Our target was bS6, a protein of the small ribosomal subunit, from Elusimicrobiota. The site ran across its beta strands and adjoining loops, mixing aromatic and aliphatic side chains with several positive charges.

The target sequence: MNYESTFIISPEVPAEKVEELTAKAVKIIEDSKGTFKTAQQFGKKRFAYPINKLREGSYVYTEFSGSGETINALENFFKFNDLIVRFLTVKVEKKKVVEKKTAKTEPQAVAPQEAKTTNDGGKIK

The starting minibinder, 91 residues long: GPGEPEEHVLEFEIEGNRVRVTVTKRARYLFLVRLEVNGVSEEYMRMIRPGEEDIEEELWELVERAMRERFRINVKNMREPIRRLIRLANQ

The predicted pose of the binder on its target:
Amino acid sequence: MNYESTFIISPEVPAEKVEELTAKAVKIIEDSKGTFKTAQQFGKKRFAYPINKLREGSYVYTEFSGSGETINALENFFKFNDLIVRFLTVKVEKKKVVEKKTAKTEPQAVAPQEAKTTNDGGKIK
Amino acid sequence: GPGEPEEHVLEFEIEGNRVRVTVTKRARYLFLVRLEVNGVSEEYMRMIRPGEEDIEEELWELVERAMRERFRINVKNMREPIRRLIRLANQ
């Protein structure tokens, strides 16, 4: 099963500690028989609304595969770490790829979308 | 490549201010919004809960609130163009 997990780290935590927390998350995934795929640190970002009276936090995004054991281990790490403000883990559904077309083939009641859009940047004038 | 972000950009002028709104979908429920007003920019990130949330409305409210509170600009007349931008980013 493929998963995405995003977690938000308290803004007073320095970047080197953010890296340490990210590395711990990766190790937990692998120790619980998951397979780490990628992690991306977005740095400190403002929130749309205050969270626990905080107006910003450091965002980390990860992709991995694993089992319910993997998810339980990872989310227990998040829940019991005072430096983690919020987290969200979701299952990734594979998207159907239409090799000869970009974009919308007739809208279907099919949930999957293409895994990536074209590299056009999507400017709107 | 990892992190294949697509930026969707809308530029407009309102009340003598040059505004640039950029929306980037980083994951199914994770969006980055950059607001630039007269060369001054701020970035916001929004993690939206799963379960049929109206992402278009959530991000519109983010933009409207930030423009009003941080930049002192009323962008309500730009609701439809900005919601269209978000819709394109969320595809």

Every structure and binding outcome here came from computational prediction, and none was measured.

At the start, the binder's fourth strand formed backbone hydrogen bonds with target R46, while binder L30 and M45 rested on target F42 and Y59. A script edited the binder, and each design was compared with the best so far, which I'll call the baseline.

We began with H8N and V9T, predicted to give a binder equivalent to the baseline. Both lay in the first strand. Position 8 had no lasting contact either way, and threonine lost only valine's faint brush with target K123, so little seemed at stake.

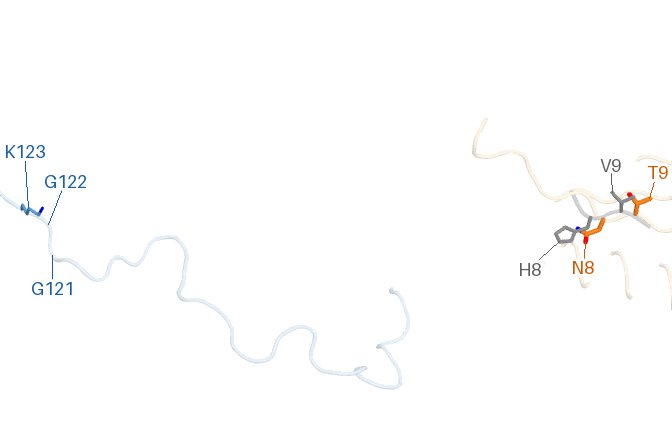
H8N and V9T near target G121, G122 and K123, with old side chains gray, new ones orange and target residues blue. Dashes in these pictures mark polar contacts in a single prediction; only those that persist from model to model count as bonds in the text.

With R26D and A27M, in the second strand, the predicted complex was likely far looser. Binder R26 had hydrogen-bonded to target Q40 and leaned on F42, while binder A27 sat against target Y61. No reliable arrangement emerged. Methionine may have crowded alanine's space, or aspartate been too short to cover F42.

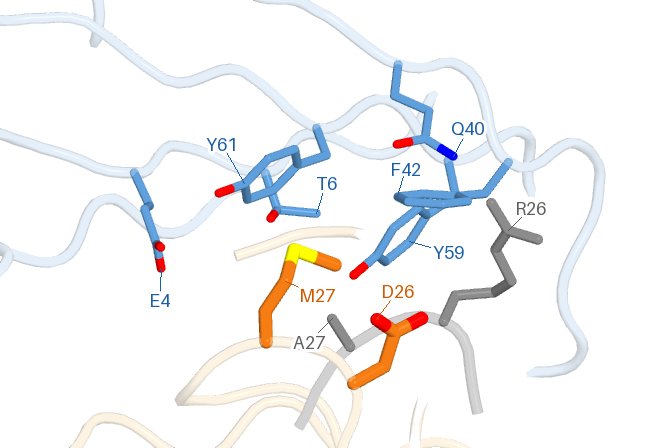
R26D and A27M with target E4, T6, Q40, F42, Y59 and Y61.

Given R26L and L85E, predicted binding stayed about level. Leucine kept the contact with target F42 but could not hydrogen-bond to Q40, and binder P2 settled against target Q40 and Y61. Position 85, in the second helix, stayed off the interface. Arginine's hydrogen bond appeared replaceable.

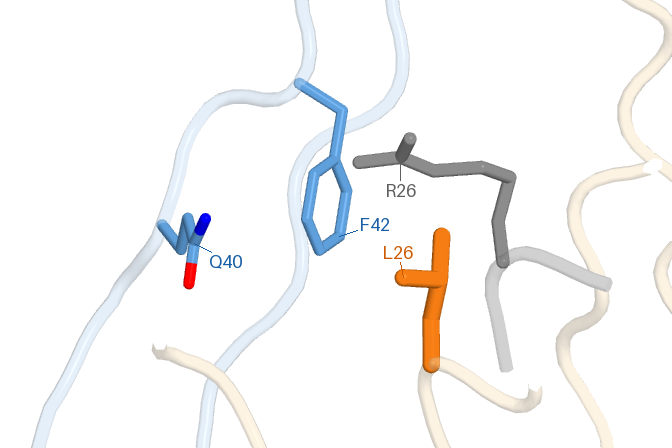
R26L with target Q40 and F42.

Once E4D, L10S and L88N were made, the modelled interaction was roughly preserved. None of these binder positions held the target steadily, before or after. The binder moved, and its L32 left target K45 at no apparent cost.

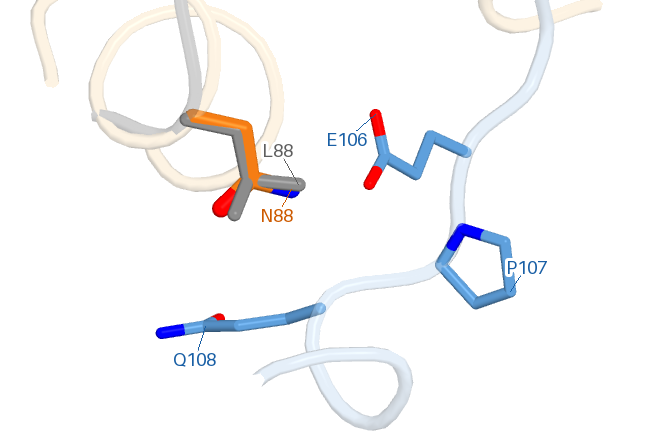
L88N near target E106, P107 and Q108, with the old binder laid onto the new pose.

The design with E7D and M47N was predicted to perform worse. Loop position 7 had made no lasting contact, but binder M47, in the fourth strand, had spread across target T6, I8, R86, F87 and L88. The new placement was uncertain. Polar asparagine plausibly suited that largely hydrophobic patch poorly.

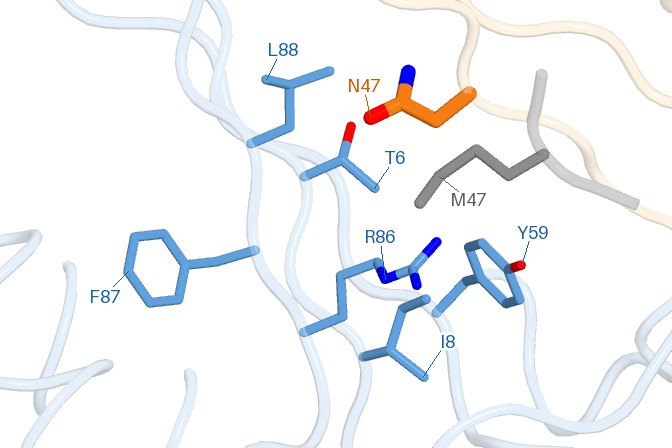
M47N with target T6, I8, Y59, R86, F87 and L88.

With P5G and R26E, predicted engagement intensified greatly. Loop position 5 stayed off the target, and glutamate kept the F42 contact while losing the Q40 hydrogen bond. As the binder resettled, its P2 met target Y61 and its E43 joined the backbone pairing with target R46, though its P50 left target L88. Negative charge may have suited this basic site, or glycine may have freed the terminal loop. Both edits entered the baseline.

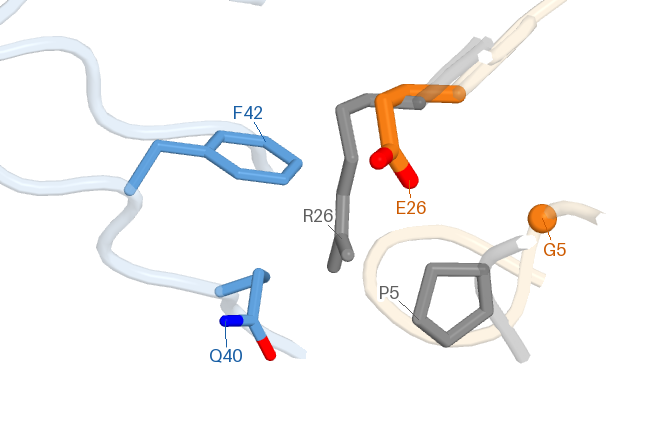
R26E and P5G with target Q40 and F42.

The V9F, A27G and L32F design was predicted to be a far weaker binder. Binder V9 had grazed target P107 and Q108, A27 had grazed target E4 and Y61, and L32 had lain against target K45. No dependable complex formed in the model. Two bulky rings and a flexible glycine, all in strands, could have disturbed the sheet.

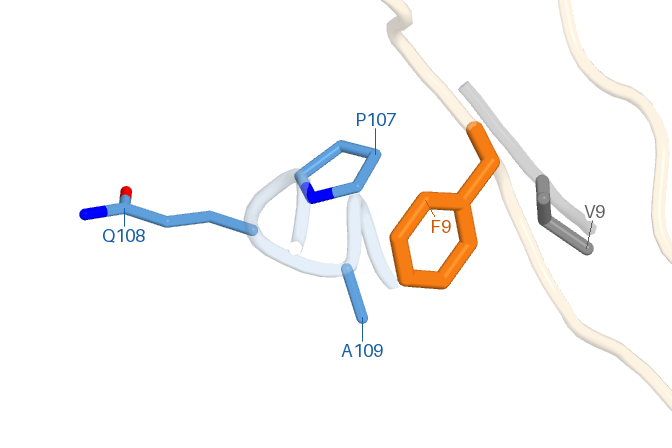
V9F near target P107, Q108 and A109.

With M47V, I48F and L88A, the predicted complex was likely tighter. Valine kept target T6 and L88 but released I8 and R86. The new loop phenylalanine brushed target L88, and the alanine lost a faint contact with target E114. Binder P2, L30 and R49 gained target T38, Y61 and L88, respectively, while binder Y29 left target E4 and T6. Valine, nonpolar and at home in strands, perhaps fitted where asparagine had not, though no edit was isolated. All three were carried forward.

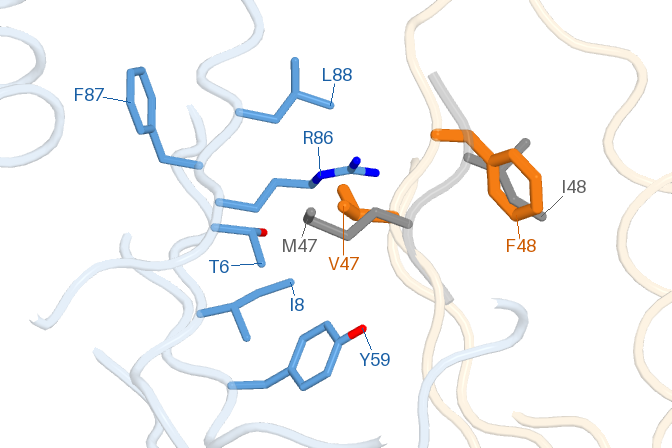
M47V and I48F with target T6, I8, Y59, R86, F87 and L88.

Given E26R, E43D and R65F, predicted binding dropped sharply. Arginine still lay on target F42. The shorter aspartate kept the backbone pairing and its contact with target K45, but lost the salt bridge. Phenylalanine, in the first helix, added target A48 to the existing Y49 contact, and new hydrogen bonds appeared elsewhere. These contacts hardly explained so large a drop, though restoring positive charge at 26 may have contributed.

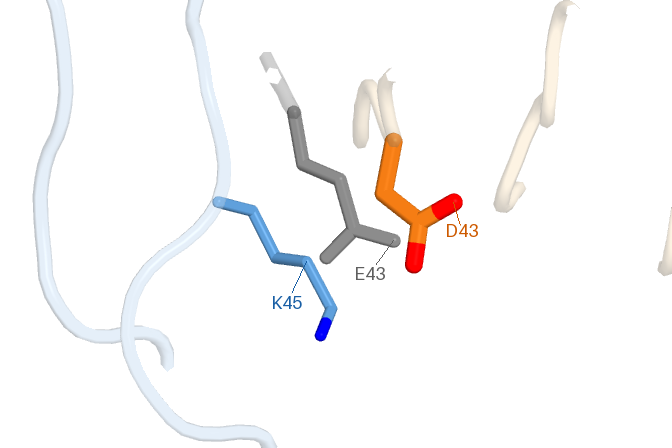
E43D with target K45.

Once L30V and R49M were made, the modelled interaction was severely undermined. Binder L30 had reached from the third strand to target F42 and Y61, and loop residue R49 had rested on target L88. The binder's position became uncertain. Valine may have been too short for those rings, although losing the arginine could also have mattered.

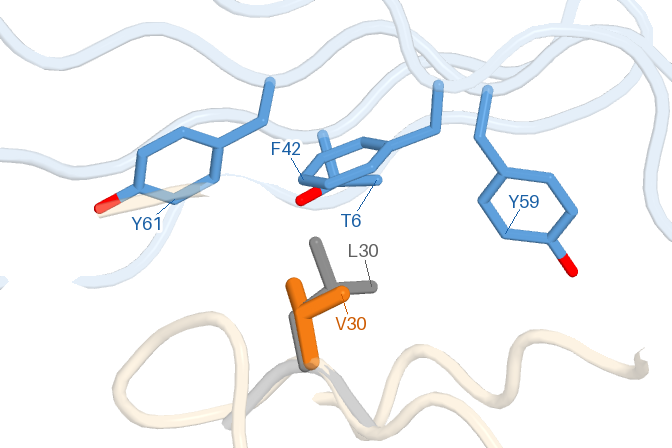
L30V with target T6, F42, Y59 and Y61, the variant laid onto the earlier pose.

The M45K and E61A design was predicted to perform far worse. Binder E61 had only skimmed target Y49. Binder M45, however, had nestled among target F42, K45 and Y59, its backbone hydrogen-bonded to R46 and Y59. No convincing placement remained, probably because lysine brought a charge into a sheltered, largely nonpolar spot.

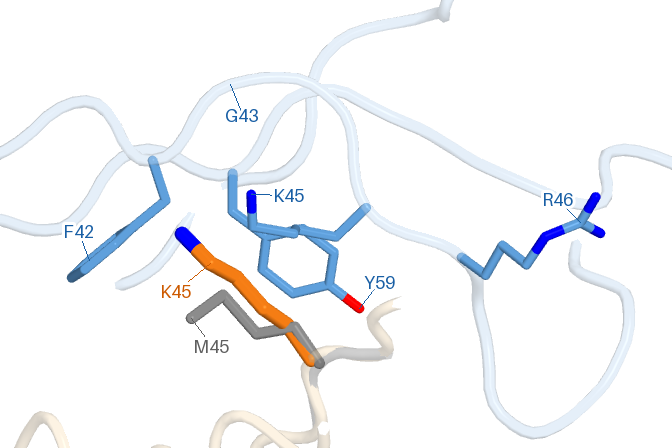
M45K with target F42, G43, K45, R46 and Y59, the variant laid onto the earlier pose.

With A27P and R65F, predicted engagement faded steeply. Binder A27 and R65 had touched target Y61 and Y49, respectively, and the new contacts could not be trusted. Proline lacks a backbone NH and may have disrupted the second strand. But R65F had now appeared in two poor designs, so it remained a suspect too.

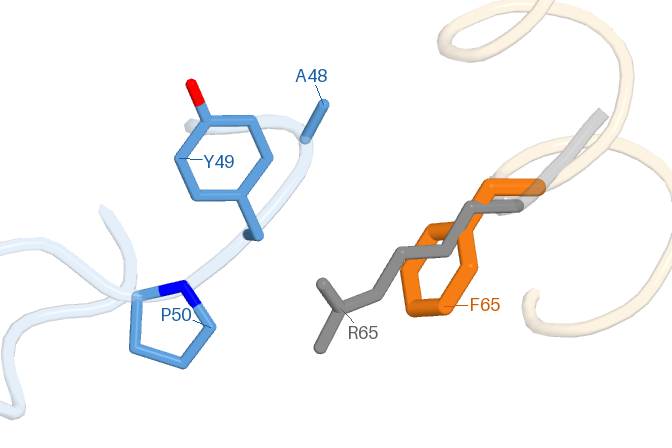
R65F with target A48, Y49 and P50.

The E43Y and R72G design was predicted to be a stronger binder. Tyrosine gave up the salt bridge to target K45 but still lay against it and kept the backbone pairing with R46. Loop position 72 stayed off the target, while binder R70 came to rest on target R46. A ring along lysine's hydrocarbon stem may have made up for the ion pair, though glycine could have helped indirectly. Both edits joined the baseline.

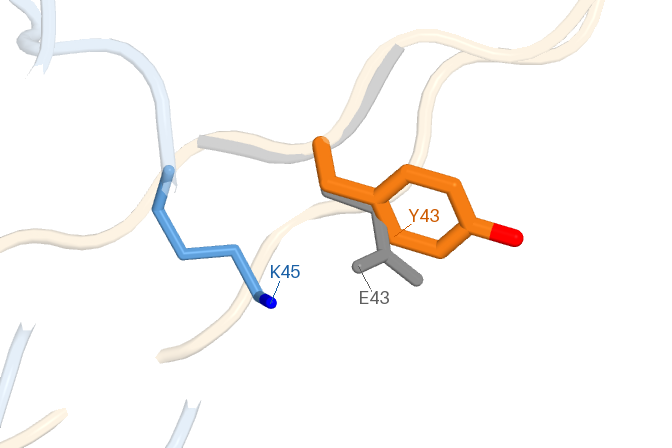
E43Y with target K45, the old binder laid onto the new pose.

With E26K and Y44D, the predicted complex was likely far looser. Binder E26 had covered target F42, and binder Y44 had lain along target R46. The model found no secure arrangement. Aspartate offered the arginine an opposite charge but no broad ring, while lysine returned positive charge to 26, and either could have hurt.

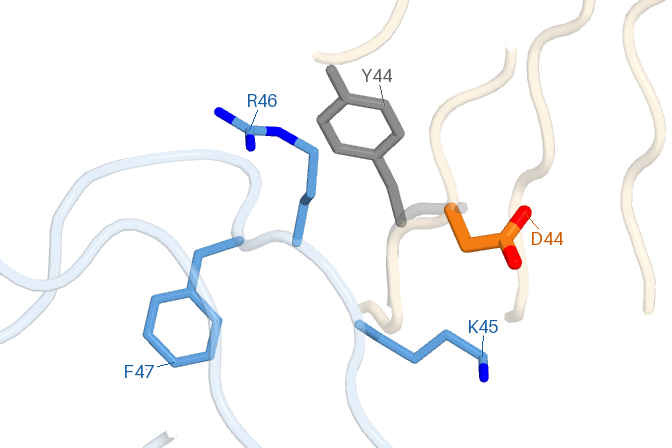
Y44D with target K45, R46 and F47, the variant laid onto the earlier pose.

Given M45E and M78A, predicted binding fell steeply, leaving no credible placement. Binder M78, in a loop, had merely brushed target G121 and G122, making the loss of M45 from target F42, K45 and Y59 the likelier cause. Designs with either charge at 45 had now suffered, suggesting a need for a nonpolar side chain.

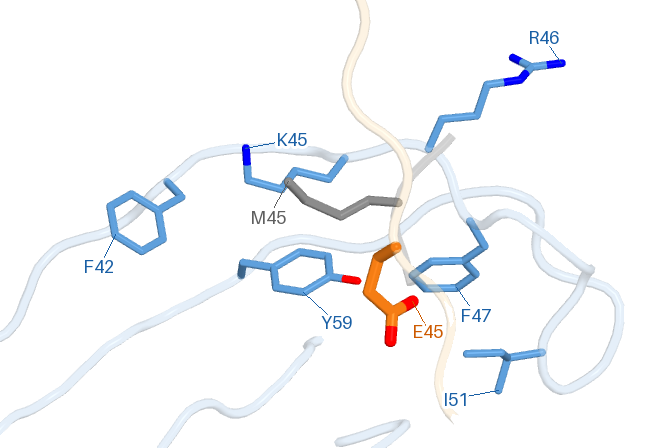
M45E with target F42, K45, R46, F47, I51 and Y59.

Once P2H and F48V were made, the modelled interaction was badly undermined. Binder P2 had fitted against target T38, Q40 and Y61, whereas histidine held nothing steadily. Valine lost phenylalanine's light touch on target L88, and binder P50 slipped off target V90. Both loops seemed to have lost their footing.

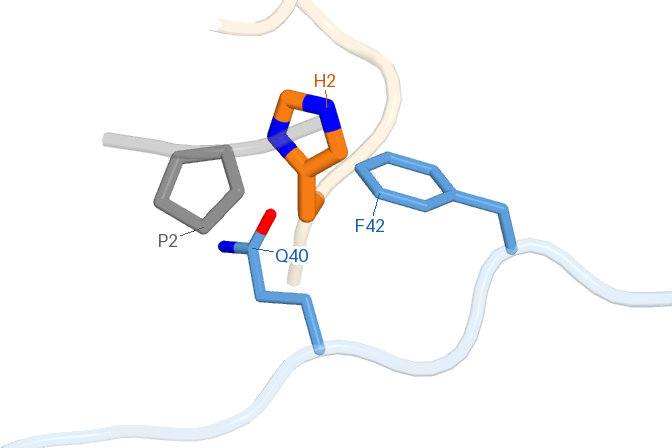
P2H near target Q40 and F42, with the old binder laid onto the new pose.

The P2A and E69S design was predicted to perform about on par with the baseline. Alanine kept only target Y61 among proline's partners. Serine, in the first helix, lost the salt bridge to target R55, while binder R65 gained a hydrogen bond to the backbone of target A48. A small nonpolar residue apparently sufficed at 2.

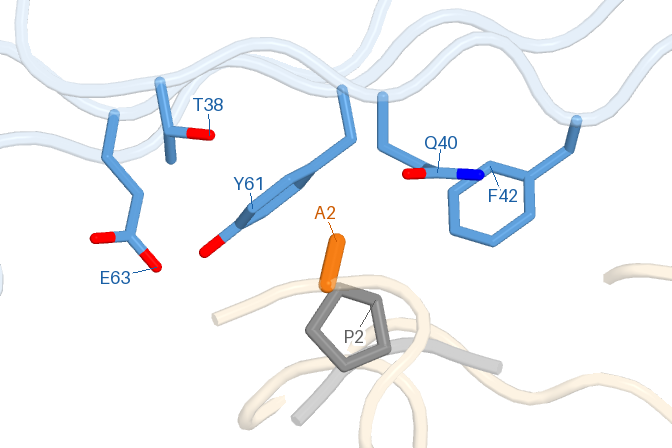
P2A with target T38, Q40, F42, Y61 and E63.

With E26F and L62K, predicted engagement faded sharply, and the binder's placement was unresolved. Binder E26 had touched target F42, and binder L62, in the first helix, had covered target A48. Lysine probably matched that small hydrophobic surface poorly, though the bulky ring at 26 may also have interfered.

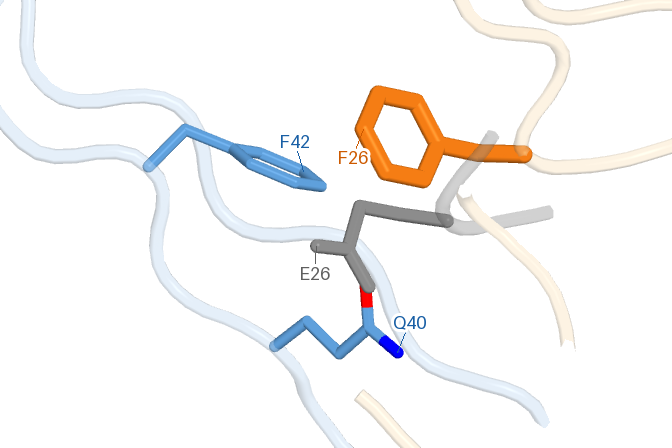
E26F with target Q40 and F42.

The best design overall therefore carried P5G, R26E, E43Y, M47V, I48F, R72G and L88A. It was predicted to bind far better than the start, with a confidently modelled interface.

Its sequence: GPGEGEEHVLEFEIEGNRVRVTVTKEARYLFLVRLEVNGVSEYYMRVFRPGEEDIEEELWELVERAMRERFGINVKNMREPIRRLIRAANQ

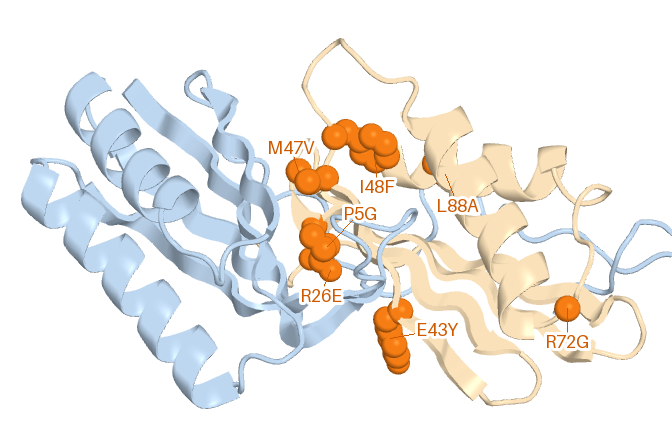
The final complex, with the target pale blue, the binder pale orange and side chains differing from the start as orange spheres.

So what did this target want? With edits always made together, these remained inferences. The predictions favored a binder strand pairing with the backbone of target R46 through positions 43 and 45, with methionine at 45 and leucine at 30 covering target F42 and Y59. They favored tyrosines at 43 and 44 along target K45 and R46, valine at 47 on target T6 and L88, and phenylalanine beside it at 48. Around that core, they favored glutamate at 26, alanine at 27, proline or alanine at 2, and leucine at 62 against target A48.

The predictions disfavored designs with charge at 45 or 62, positive charge at 26, asparagine at 47, shorter residues at 30 or 44, phenylalanine at 65, or methionine, glycine or proline at 27. The salt bridges from binder positions 43 and 69 looked dispensable, so what the models seemed to favor most was backbone pairing supported by well-fitted nonpolar and aromatic side chains.